An isoleucine flanked by a glutamate and a second isoleucine stands out on a largely polar, helical surface of Protein MIX23 from Bursaphelenchus. That protein is the target here, and the binder is a nanobody (VHH). All structures and outcomes below are computed rather than measured, so experiments could tell a different story.

Target sequence: MSDVPPVDCLDLSDFQRVINKLRDLEDKVSLRLNCELPTYSFPKNAKEICERFQKELAEIRRQRLNVMYNCLRENQQFVNLRKDKEEGQPLLTTIMGNLRFIRNEETVDEIIRAQTDQTANERCKKAELNP

Starting nanobody sequence: QVQLQESGGGLVQAGDSLRLSCAASGRTFSDSYMGWFRQAPGKEREFVAASRSITYYADSVKGRFTISRNNAKNTVYLQMNSLKPEDTAVYYCVAIVRVYDDSEDEGKYVMYWGQGTQVTVSS

The two are predicted to dock like this:
């Protein structure tokens, strides 16, 4: 996999840009799987194709979830260090909003992964049974 | 821009069934992800079920819950059978739509949440 650019976790726009790039990579893997599985030139290779795509998805997801976890941690640490002294300050309020946004992005990610997994598993199961 | 309205929650006994509905207004949802999350008291929200082209379920509800949708009515349903006290939670309808910003080539996912509907399962 290509390197993911560094993320400024306190900058929500930067976080969202990186997450969306990593989601786009997952979408592209799904498109390639759909293109490769129906080929008759490789009837025995469906298992190998599916295993390769599962490894690609796992790596993309590992990177994406690491970014989400790291950014959630960094914003939470910022809040924890300052909430007693800086209640009501605009920067602290913004960082608390980042936490809510990142948790919502985790929720989006869970649904996207669920749909990708179901589609890929059904395609791979069908291709392995009817090469 | 998108509004989601849940209905069908209530108080039931263990073993009962409920059907939740979620009507969407605004956009057509035929190519959107639609789903359900729930949040029990003192716990984080958790995924329950999602639907787009196919359906997917959390392990804790497989075999008991069924998600379905009527795209003509922009409505998603959650049929909940064999309810347990552990299913007690606020159930949220969610819609996830991919949108493209003029300044972005890659789309981004936007999540819309309903207000939630309470499901309480007594023993």
């Amino acid at each position: 996999m290509s390197d993911v650019p560094p993320v400024d976790c306190l900058d929500l726009s930067d976080f969202q840009r990186v997450i969306n790039k990593l989601r786009d990579l997952e979408d592209k893997v799904s498109l390639r799987l759909n293109c490769e599985l129906p080929t008759y030139s490789f009837p025995k290779n469906a298992k190998e194709i599916c295993e390769r795509f599962q490894k690609e998805l796992a790596e993309i997801r590992r990177q994406r979830l690491n970014v989400m976890y790291n950014c959630l941690r960094e914003n939470q640490q910022f809040v924890n260090l300052r909430k007693d002294k800086e209640e009501g300050q605009p920067l602290l309020t913004t960082i608390m909003g980042n936490l809510r946004f990142i948790r919502n992005e985790e929720t989006v990610d869970e649904i996207i992964r669920a749909q990708t997994d179901q589609t890929a598993n059904e395609r791979c199961k069908k291709a392995e049974l009817n090469p | 821009q998108v509004q989601l309205q849940e209905s069908g929650g209530g108080l039931v006994q263990a073993g009962d069934s409920l059907r939740l509905s979620c009507a969407a207004s605004g956009r057509t949802f035929s190519d959107s992800y639609m789903g359900w999350f729930r949040q029990a008291p003192g716990k984080e929200r958790e995924f329950v079920a999602a639907s787009r082209s196919i359906t997917y379920y959390a392990d804790s509800v497989k075999g008991r819950f069924t998600i379905s949708r009527n795209n003509a009515k922009n409505t998603v349903y959650l049929q909940m059978n064999s309810l347990k006290p552990e299913d007690t939670a606020v159930y949220y309808c969610v819609a996830i739509v991919r949108v493209y910003d003029d300044s972005e080539d890659e789309g981004k996912y936007v999540m819309y949440w309903g207000q939630g509907t309470q499901v309480t399962v007594s023993s």

Residues are numbered sequentially along each chain, not by an antibody scheme. Each variant is made from the best design so far and compared with it. The starting nanobody has no reliably modelled position on the target.

What happens with Arg98→Lys, in the binder's CDR3 loop?

Prediction: Predicted affinity rises, and Lys98 is carried forward. The nanobody now takes up a defined position, with Lys98 forming salt bridges to the target's Asp24 and Asp27. These aspartates lie about a helical turn apart and make a natural partner for a positive charge. Arginine is also positive, so the compact tip of lysine may simply fit better, though there is no dependable starting structure to compare.

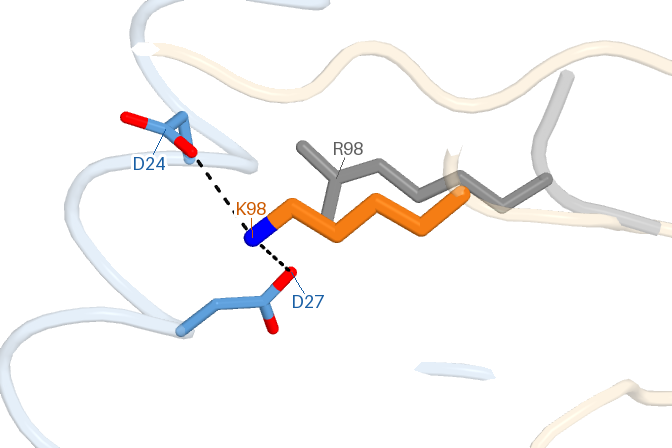
Arg98→Lys beside target Asp24 and Asp27, with the old side chain in gray, the new one in orange and target residues in blue. In every panel, a dashed line is a polar contact in that particular model; only those that persist from model to model count as bonds in the text.

How does the binder respond to Arg52→Thr in CDR2?

Prediction: Predicted affinity holds about level, and Arg52 stays. The arginine only grazes the target's Gln115, whereas threonine makes a hydrogen bond to it. A new hydrogen bond need not be a net gain, since polar groups give up bonds to water in order to pair.

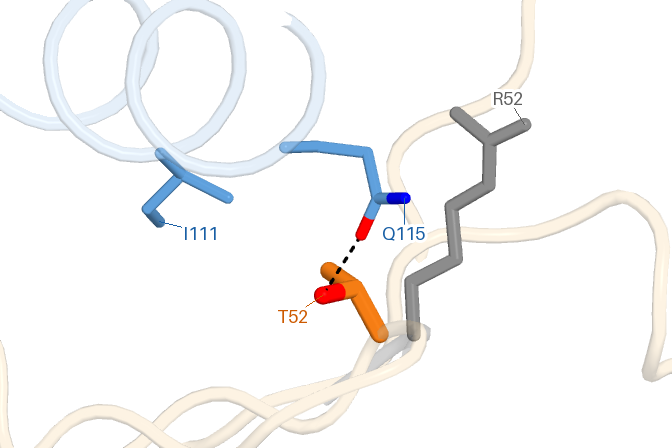
Arg52→Thr, with target Ile111 and Gln115.

What does Tyr109→Trp do in the binder's CDR3?

Prediction: Predicted affinity falls steeply. Tyr109 rests against the target's Arg23, Asp27 and Ile112 and hydrogen-bonds to Asp27. With tryptophan, the nanobody can no longer be placed with confidence. The larger ring system may fit poorly, and its nitrogen is unlikely to stand in for the tyrosine hydroxyl.

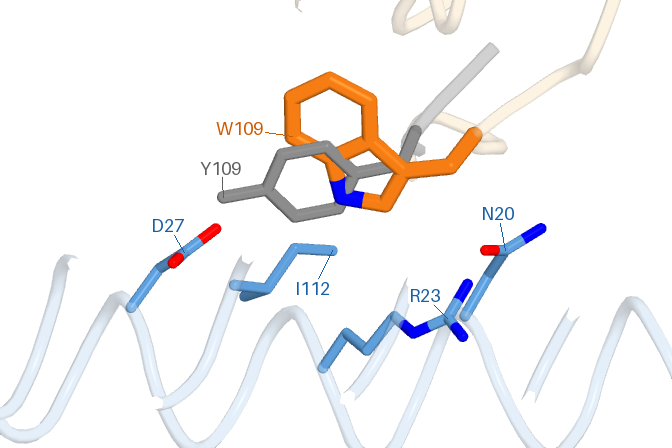
Tyr109→Trp, with target Asn20, Arg23, Asp27 and Ile112.

And Tyr109→Gln, a polar replacement at the same position?

Prediction: Again there is a large fall in predicted affinity, and no trustworthy complex emerges. Glutamine can donate a hydrogen bond, but it is shorter and more flexible than tyrosine. It probably cannot both reach the target's Asp27 and cover Arg23 and Ile112.

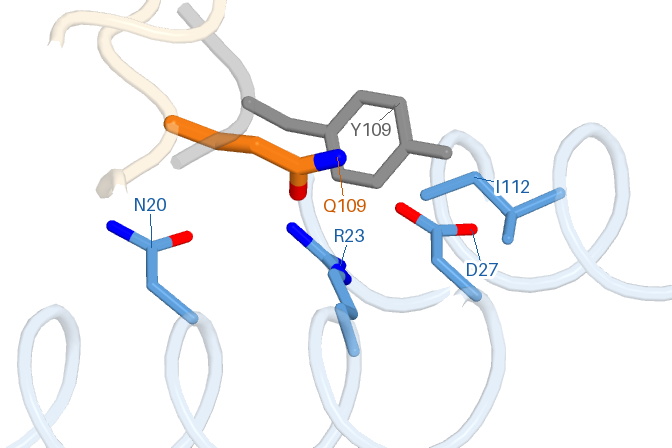
Tyr109→Gln among target Asn20, Arg23, Asp27 and Ile112.

How does the hydrophobic replacement Tyr109→Ile fare?

Prediction: Predicted affinity falls sharply, leaving the binder's placement uncertain. Isoleucine could in principle suit the target's Ile112, but it has neither a flat ring to lay against Arg23 nor a donor for Asp27. Hydrophobic character alone appears insufficient here.

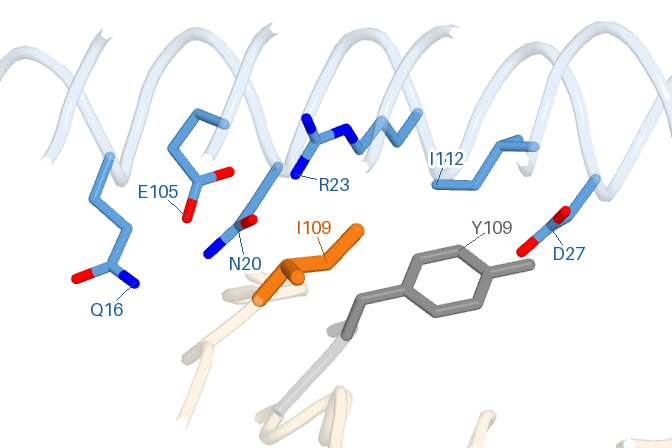
Tyr109→Ile, with target residues including Asn20, Arg23, Asp27 and Ile112.

What about Tyr109→Phe, which differs only by a hydroxyl?

Prediction: The fall in predicted affinity is large here too, so Tyr109 stays. Phenylalanine retains the ring but cannot make the side-chain hydrogen bond to the target's Asp27. That points to the hydroxyl as important, although this variant yields no reliable structure in which to check.

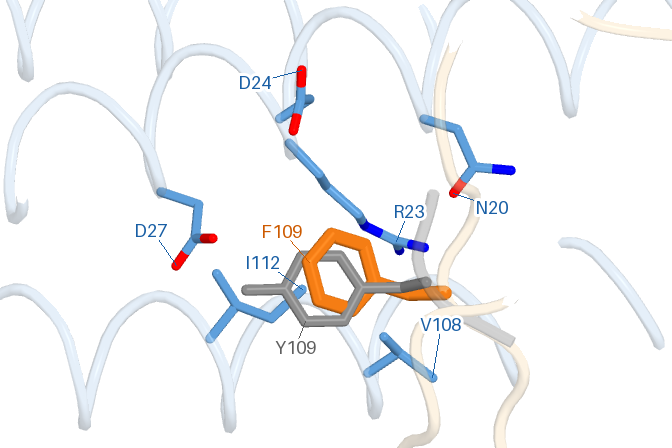
Tyr109→Phe, with target Asn20, Arg23, Asp24, Asp27, Val108 and Ile112.

What follows from Ala50→Phe in the binder's CDR2?

Prediction: Predicted affinity is essentially unchanged, and Ala50 is retained. Both side chains lie against the target's Ile111, and in the variant the binder's Ile54 also meets the target's Gln115. There seems to be room for a ring, but no clear reward for the added bulk.

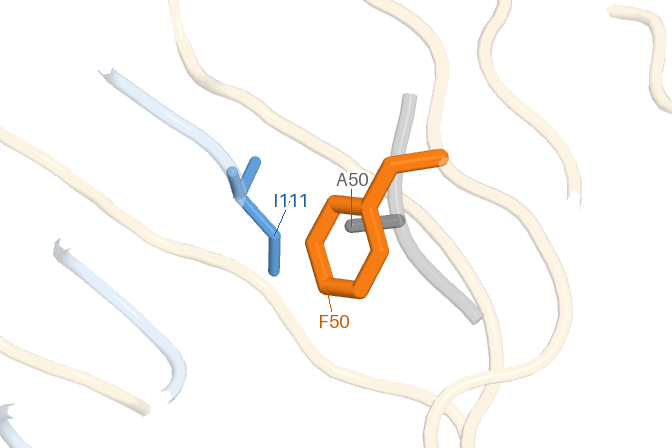
Ala50→Phe next to target Ile111.

What is the effect of Glu106→Tyr in the binder's CDR3?

Prediction: Predicted affinity rises greatly, and Tyr106 joins Lys98 in the best design so far. Glu106 touches the target's Lys21 but also holds a negative charge near Asp24. Tyrosine keeps the Lys21 contact and spreads across Asn20 and Asp24, while the binder's Ile54 picks up contact with the target's Gln115. The likely benefit is relief of charge repulsion together with broader coverage of the helix, though this variant cannot separate the two.

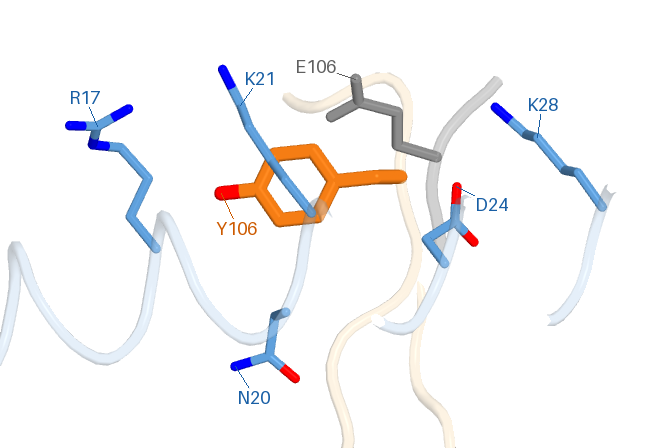
Glu106→Tyr, with target Arg17, Asn20, Lys21, Asp24 and Lys28.

What if the binder takes Tyr33→Ile in CDR1 together with Thr55→Pro in CDR2?

Prediction: The pair brings a rise in predicted affinity, and both replacements are carried forward. Ile33 meets the same target residues as the tyrosine: Ile111, Ile112 and Gln115. Position 55 has no lasting contact with the target in either form.

The contacts change nearby, where the binder's Arg52 and Ile54 gain backbone hydrogen bonds to the target's Gln115, and Ile54 gives up its packing against that residue. Proline restricts the backbone and may settle CDR2 into a useful shape, or the smaller Ile33 may let the loop approach differently. Neither replacement can be credited alone.

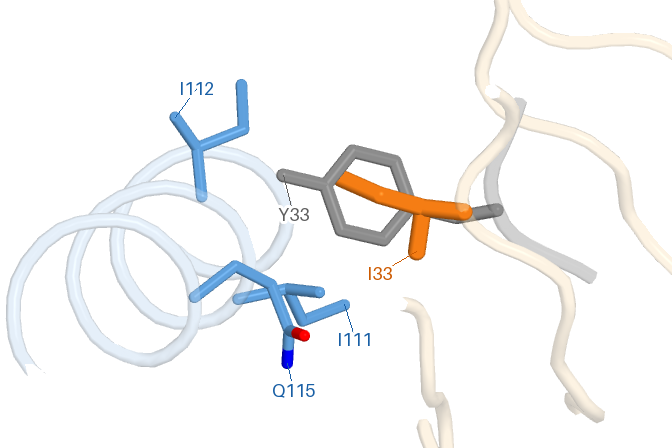
Tyr33→Ile, with target Ile111, Ile112 and Gln115.

In this updated binder, what does Tyr109→Glu do?

Prediction: Predicted affinity falls. Tyr109 by now has a backbone hydrogen bond to the target's Asn20, and glutamate preserves this along with the Ile112 contact. It loses the packing against Arg23 and Asp27, however, and puts a negative charge near Asp27 in place of a hydrogen bond. Lost contact and repulsion probably both contribute.

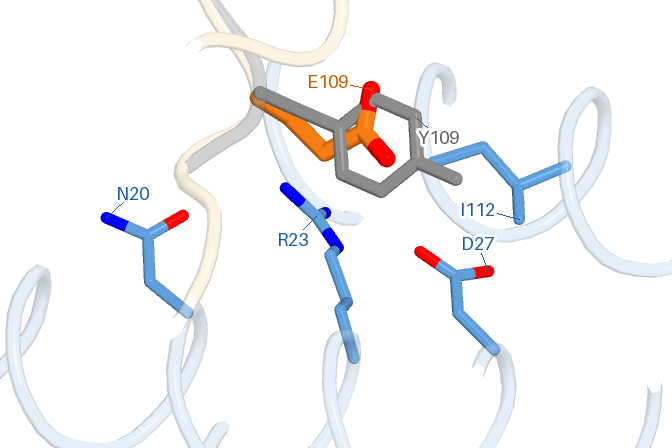
Tyr109→Glu beside target Asn20, Arg23, Asp27 and Ile112.

How does Arg52→Lys in the binder's CDR2 compare?

Prediction: There is little change in predicted affinity, so Arg52 remains. Lysine reproduces both the backbone hydrogen bond to the target's Gln115 and the packing against it. The particular shape of arginine's charged tip therefore seems unimportant here.

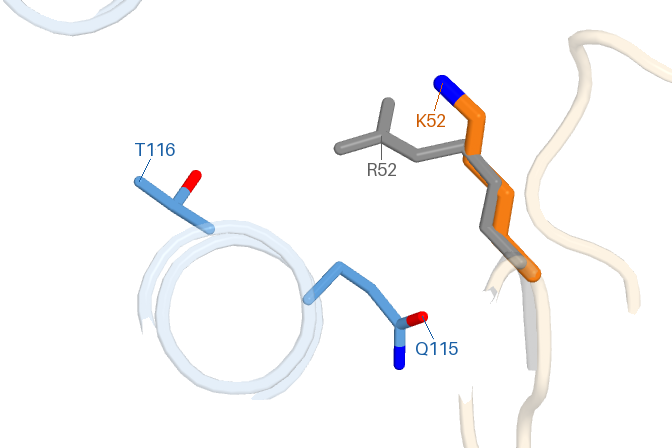
Arg52→Lys, with target Gln115 and Thr116.

What comes of pairing Ser51→Gln in the binder's CDR2 with Tyr109→Phe in CDR3?

Prediction: Predicted affinity falls, and neither replacement is kept. Position 51 only brushes the target's Gln115 before and after. Phe109 holds on to the backbone bond with the target's Asn20 and still lies against Arg23 and Ile112, but its packing and hydrogen bond with Asp27 are gone. That loss is the likelier cause, given the earlier phenylalanine variant, although Gln51 may play a part.

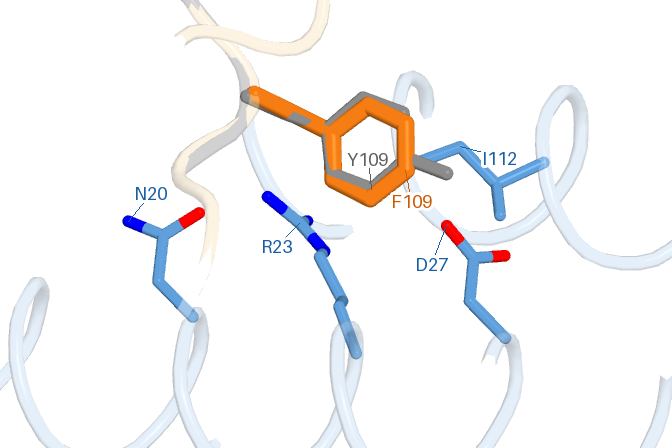
Tyr109→Phe among target Asn20, Arg23, Asp27 and Ile112.

Where does Ile54→Thr, in the binder's CDR2, lead?

Prediction: Predicted affinity stays about where it is, and Ile54 is kept. Either residue makes a backbone hydrogen bond to the target's Gln115 and rests against Gln118, with threonine adding some packing on Gln115. A bond that relies on the backbone can survive a change of side chain, which may explain the tolerance.

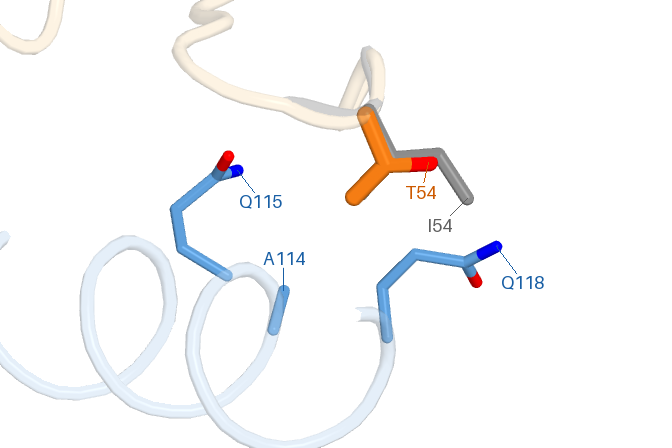
Ile54→Thr, with target Ala114, Gln115 and Gln118.

What happens with Arg52→Ser in the same loop?

Prediction: This time predicted affinity falls. Serine hydrogen-bonds to the target's Gln115, but the backbone bond and packing of Arg52 disappear, as does the backbone bond between the binder's Ser53 and Gln115. Serine may disturb a loop arrangement that arginine and lysine both support. Threonine, also short, is neutral in the earlier design, but there position 52 has no such backbone bond to lose.

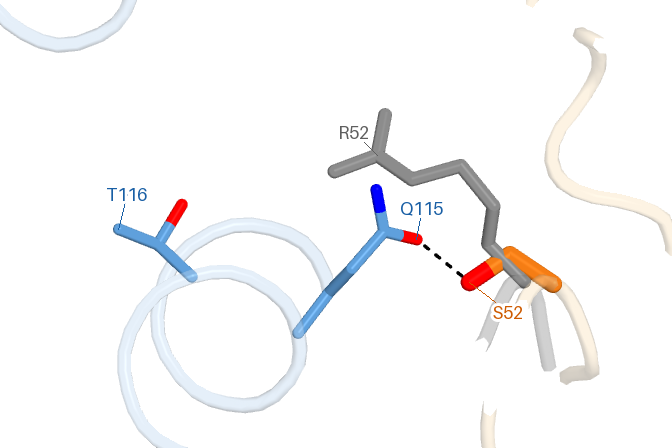
Arg52→Ser beside target Gln115 and Thr116.

How does the binder fare with Tyr109→Ser in CDR3?

Prediction: A fall in predicted affinity leaves tyrosine in place. Only the backbone hydrogen bond to the target's Asn20 survives, and the contacts with Arg23, Asp27 and Ile112 are lost. Serine has a hydroxyl too, but apparently cannot deliver it to Asp27 without the reach of the ring.

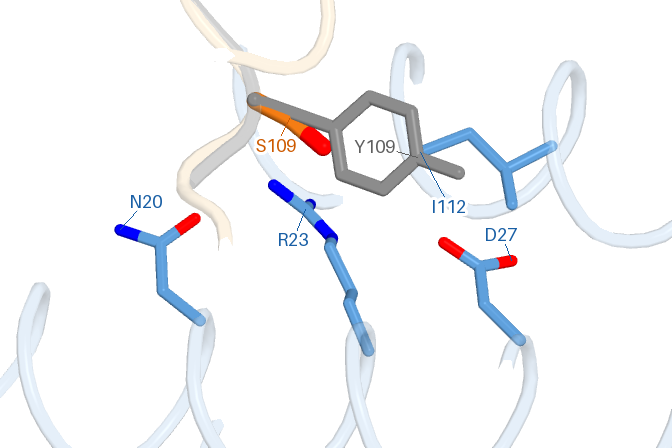
Tyr109→Ser, with target Asn20, Arg23, Asp27 and Ile112.

What do Tyr56→Ala in the binder's CDR2 and Asp105→Gly in CDR3 do together?

Prediction: Predicted affinity falls a long way. Tyr56 hydrogen-bonds to the target's Glu110 and covers Glu110, Ile111 and Ala114, whereas alanine merely skims Gln115. Asp105 has only glancing contact with the target's Asp24 and Lys28, and glycine has none that persists. The binder's Phe47 also loses contact with the target's Thr107, and Ser53 loses its backbone bond to Gln115. Removing the tyrosine looks like the main cost, but a more flexible CDR3 could contribute.

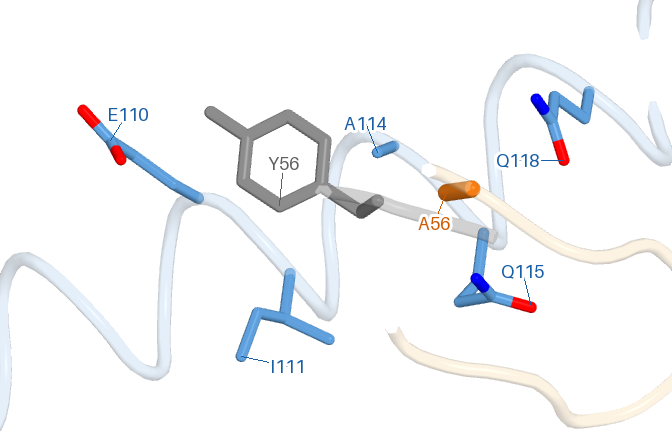
Tyr56→Ala, with target Glu110, Ile111, Ala114, Gln115 and Gln118.

And Tyr56→Asn in the binder's CDR2, combined with Tyr106→Lys in CDR3?

Prediction: Predicted affinity falls heavily, and the best design so far stands. Asn56 touches the target's Ala114 and Gln118 but leaves Glu110 and Ile111. Lys106 stays against the target's Lys21 and Asp24 and loses Asn20, without gaining a salt bridge.

Elsewhere, the binder's Phe47 and Ala50 lose contact with the target's Thr107 and Ile111 respectively, and the backbone bond from Ser53 to Gln115 goes. A new contact between binder Ile54 and target Glu122 evidently does not compensate. The pattern suggests a shift across the interface, to which either replacement could contribute.

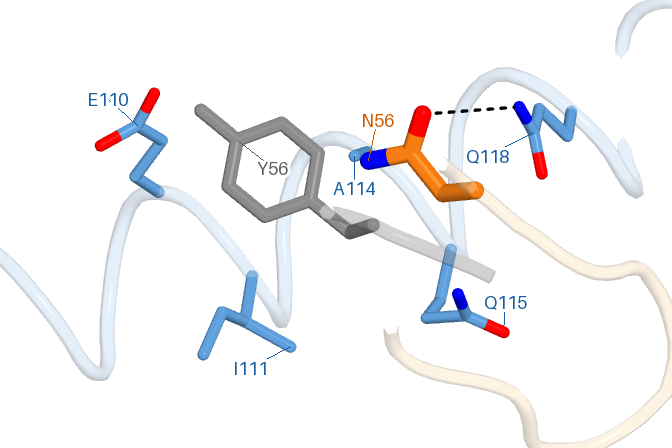
Tyr56→Asn among target Glu110, Ile111, Ala114, Gln115 and Gln118.

The best design overall carries Tyr33→Ile, Thr55→Pro, Arg98→Lys and Glu106→Tyr. Its predicted affinity is far above that of the start, and its interface is modelled with confidence.

Final nanobody sequence: QVQLQESGGGLVQAGDSLRLSCAASGRTFSDSIMGWFRQAPGKEREFVAASRSIPYYADSVKGRFTISRNNAKNTVYLQMNSLKPEDTAVYYCVAIVKVYDDSEDYGKYVMYWGQGTQVTVSS

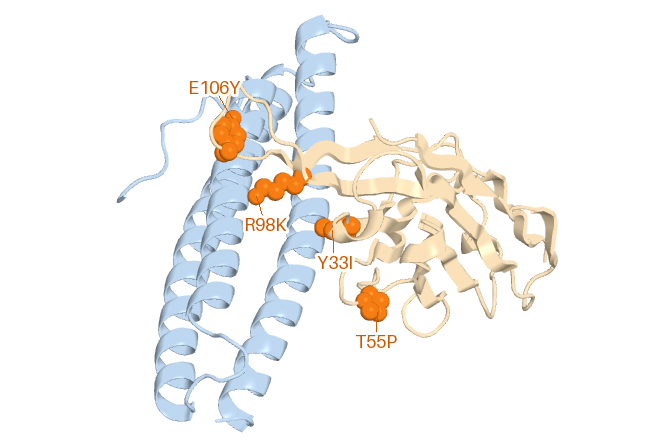
The whole final complex, with the target in pale blue, the binder in pale orange and the side chains that differ from the start as orange spheres.

What does this target want from a binder?

Along the target helix bearing Asp24 and Asp27, the predictions favor a CDR3 with lysine at 98 to pair with the aspartates, tyrosine at 106 to lie over Asn20, Lys21 and Asp24, and tyrosine at 109. Position 109 appears to need both ring and hydroxyl, as every variant that replaces it has lower predicted affinity.

Around the target's Ile111, they favor hydrophobic contact from the binder's Ile33, Phe47, Ala50 and Tyr56, with Tyr56 also bonding to Glu110. The binder's Phe37 meets the target's Thr107, and Ile96 and Met111 meet Val108, though no variant tests these. They also favor a CDR2 shaped so that positions 52 to 54 make backbone hydrogen bonds with the target's Gln115, as seen with Ile33 and Pro55 together. There is some freedom in this loop: alanine or phenylalanine at 50, arginine or lysine at 52, and isoleucine or threonine at 54.

The predictions argue against acidic side chains at binder positions 106 and 109, and against serine at 52. They also discourage trading Tyr56 for a small residue, although that evidence comes only from paired replacements.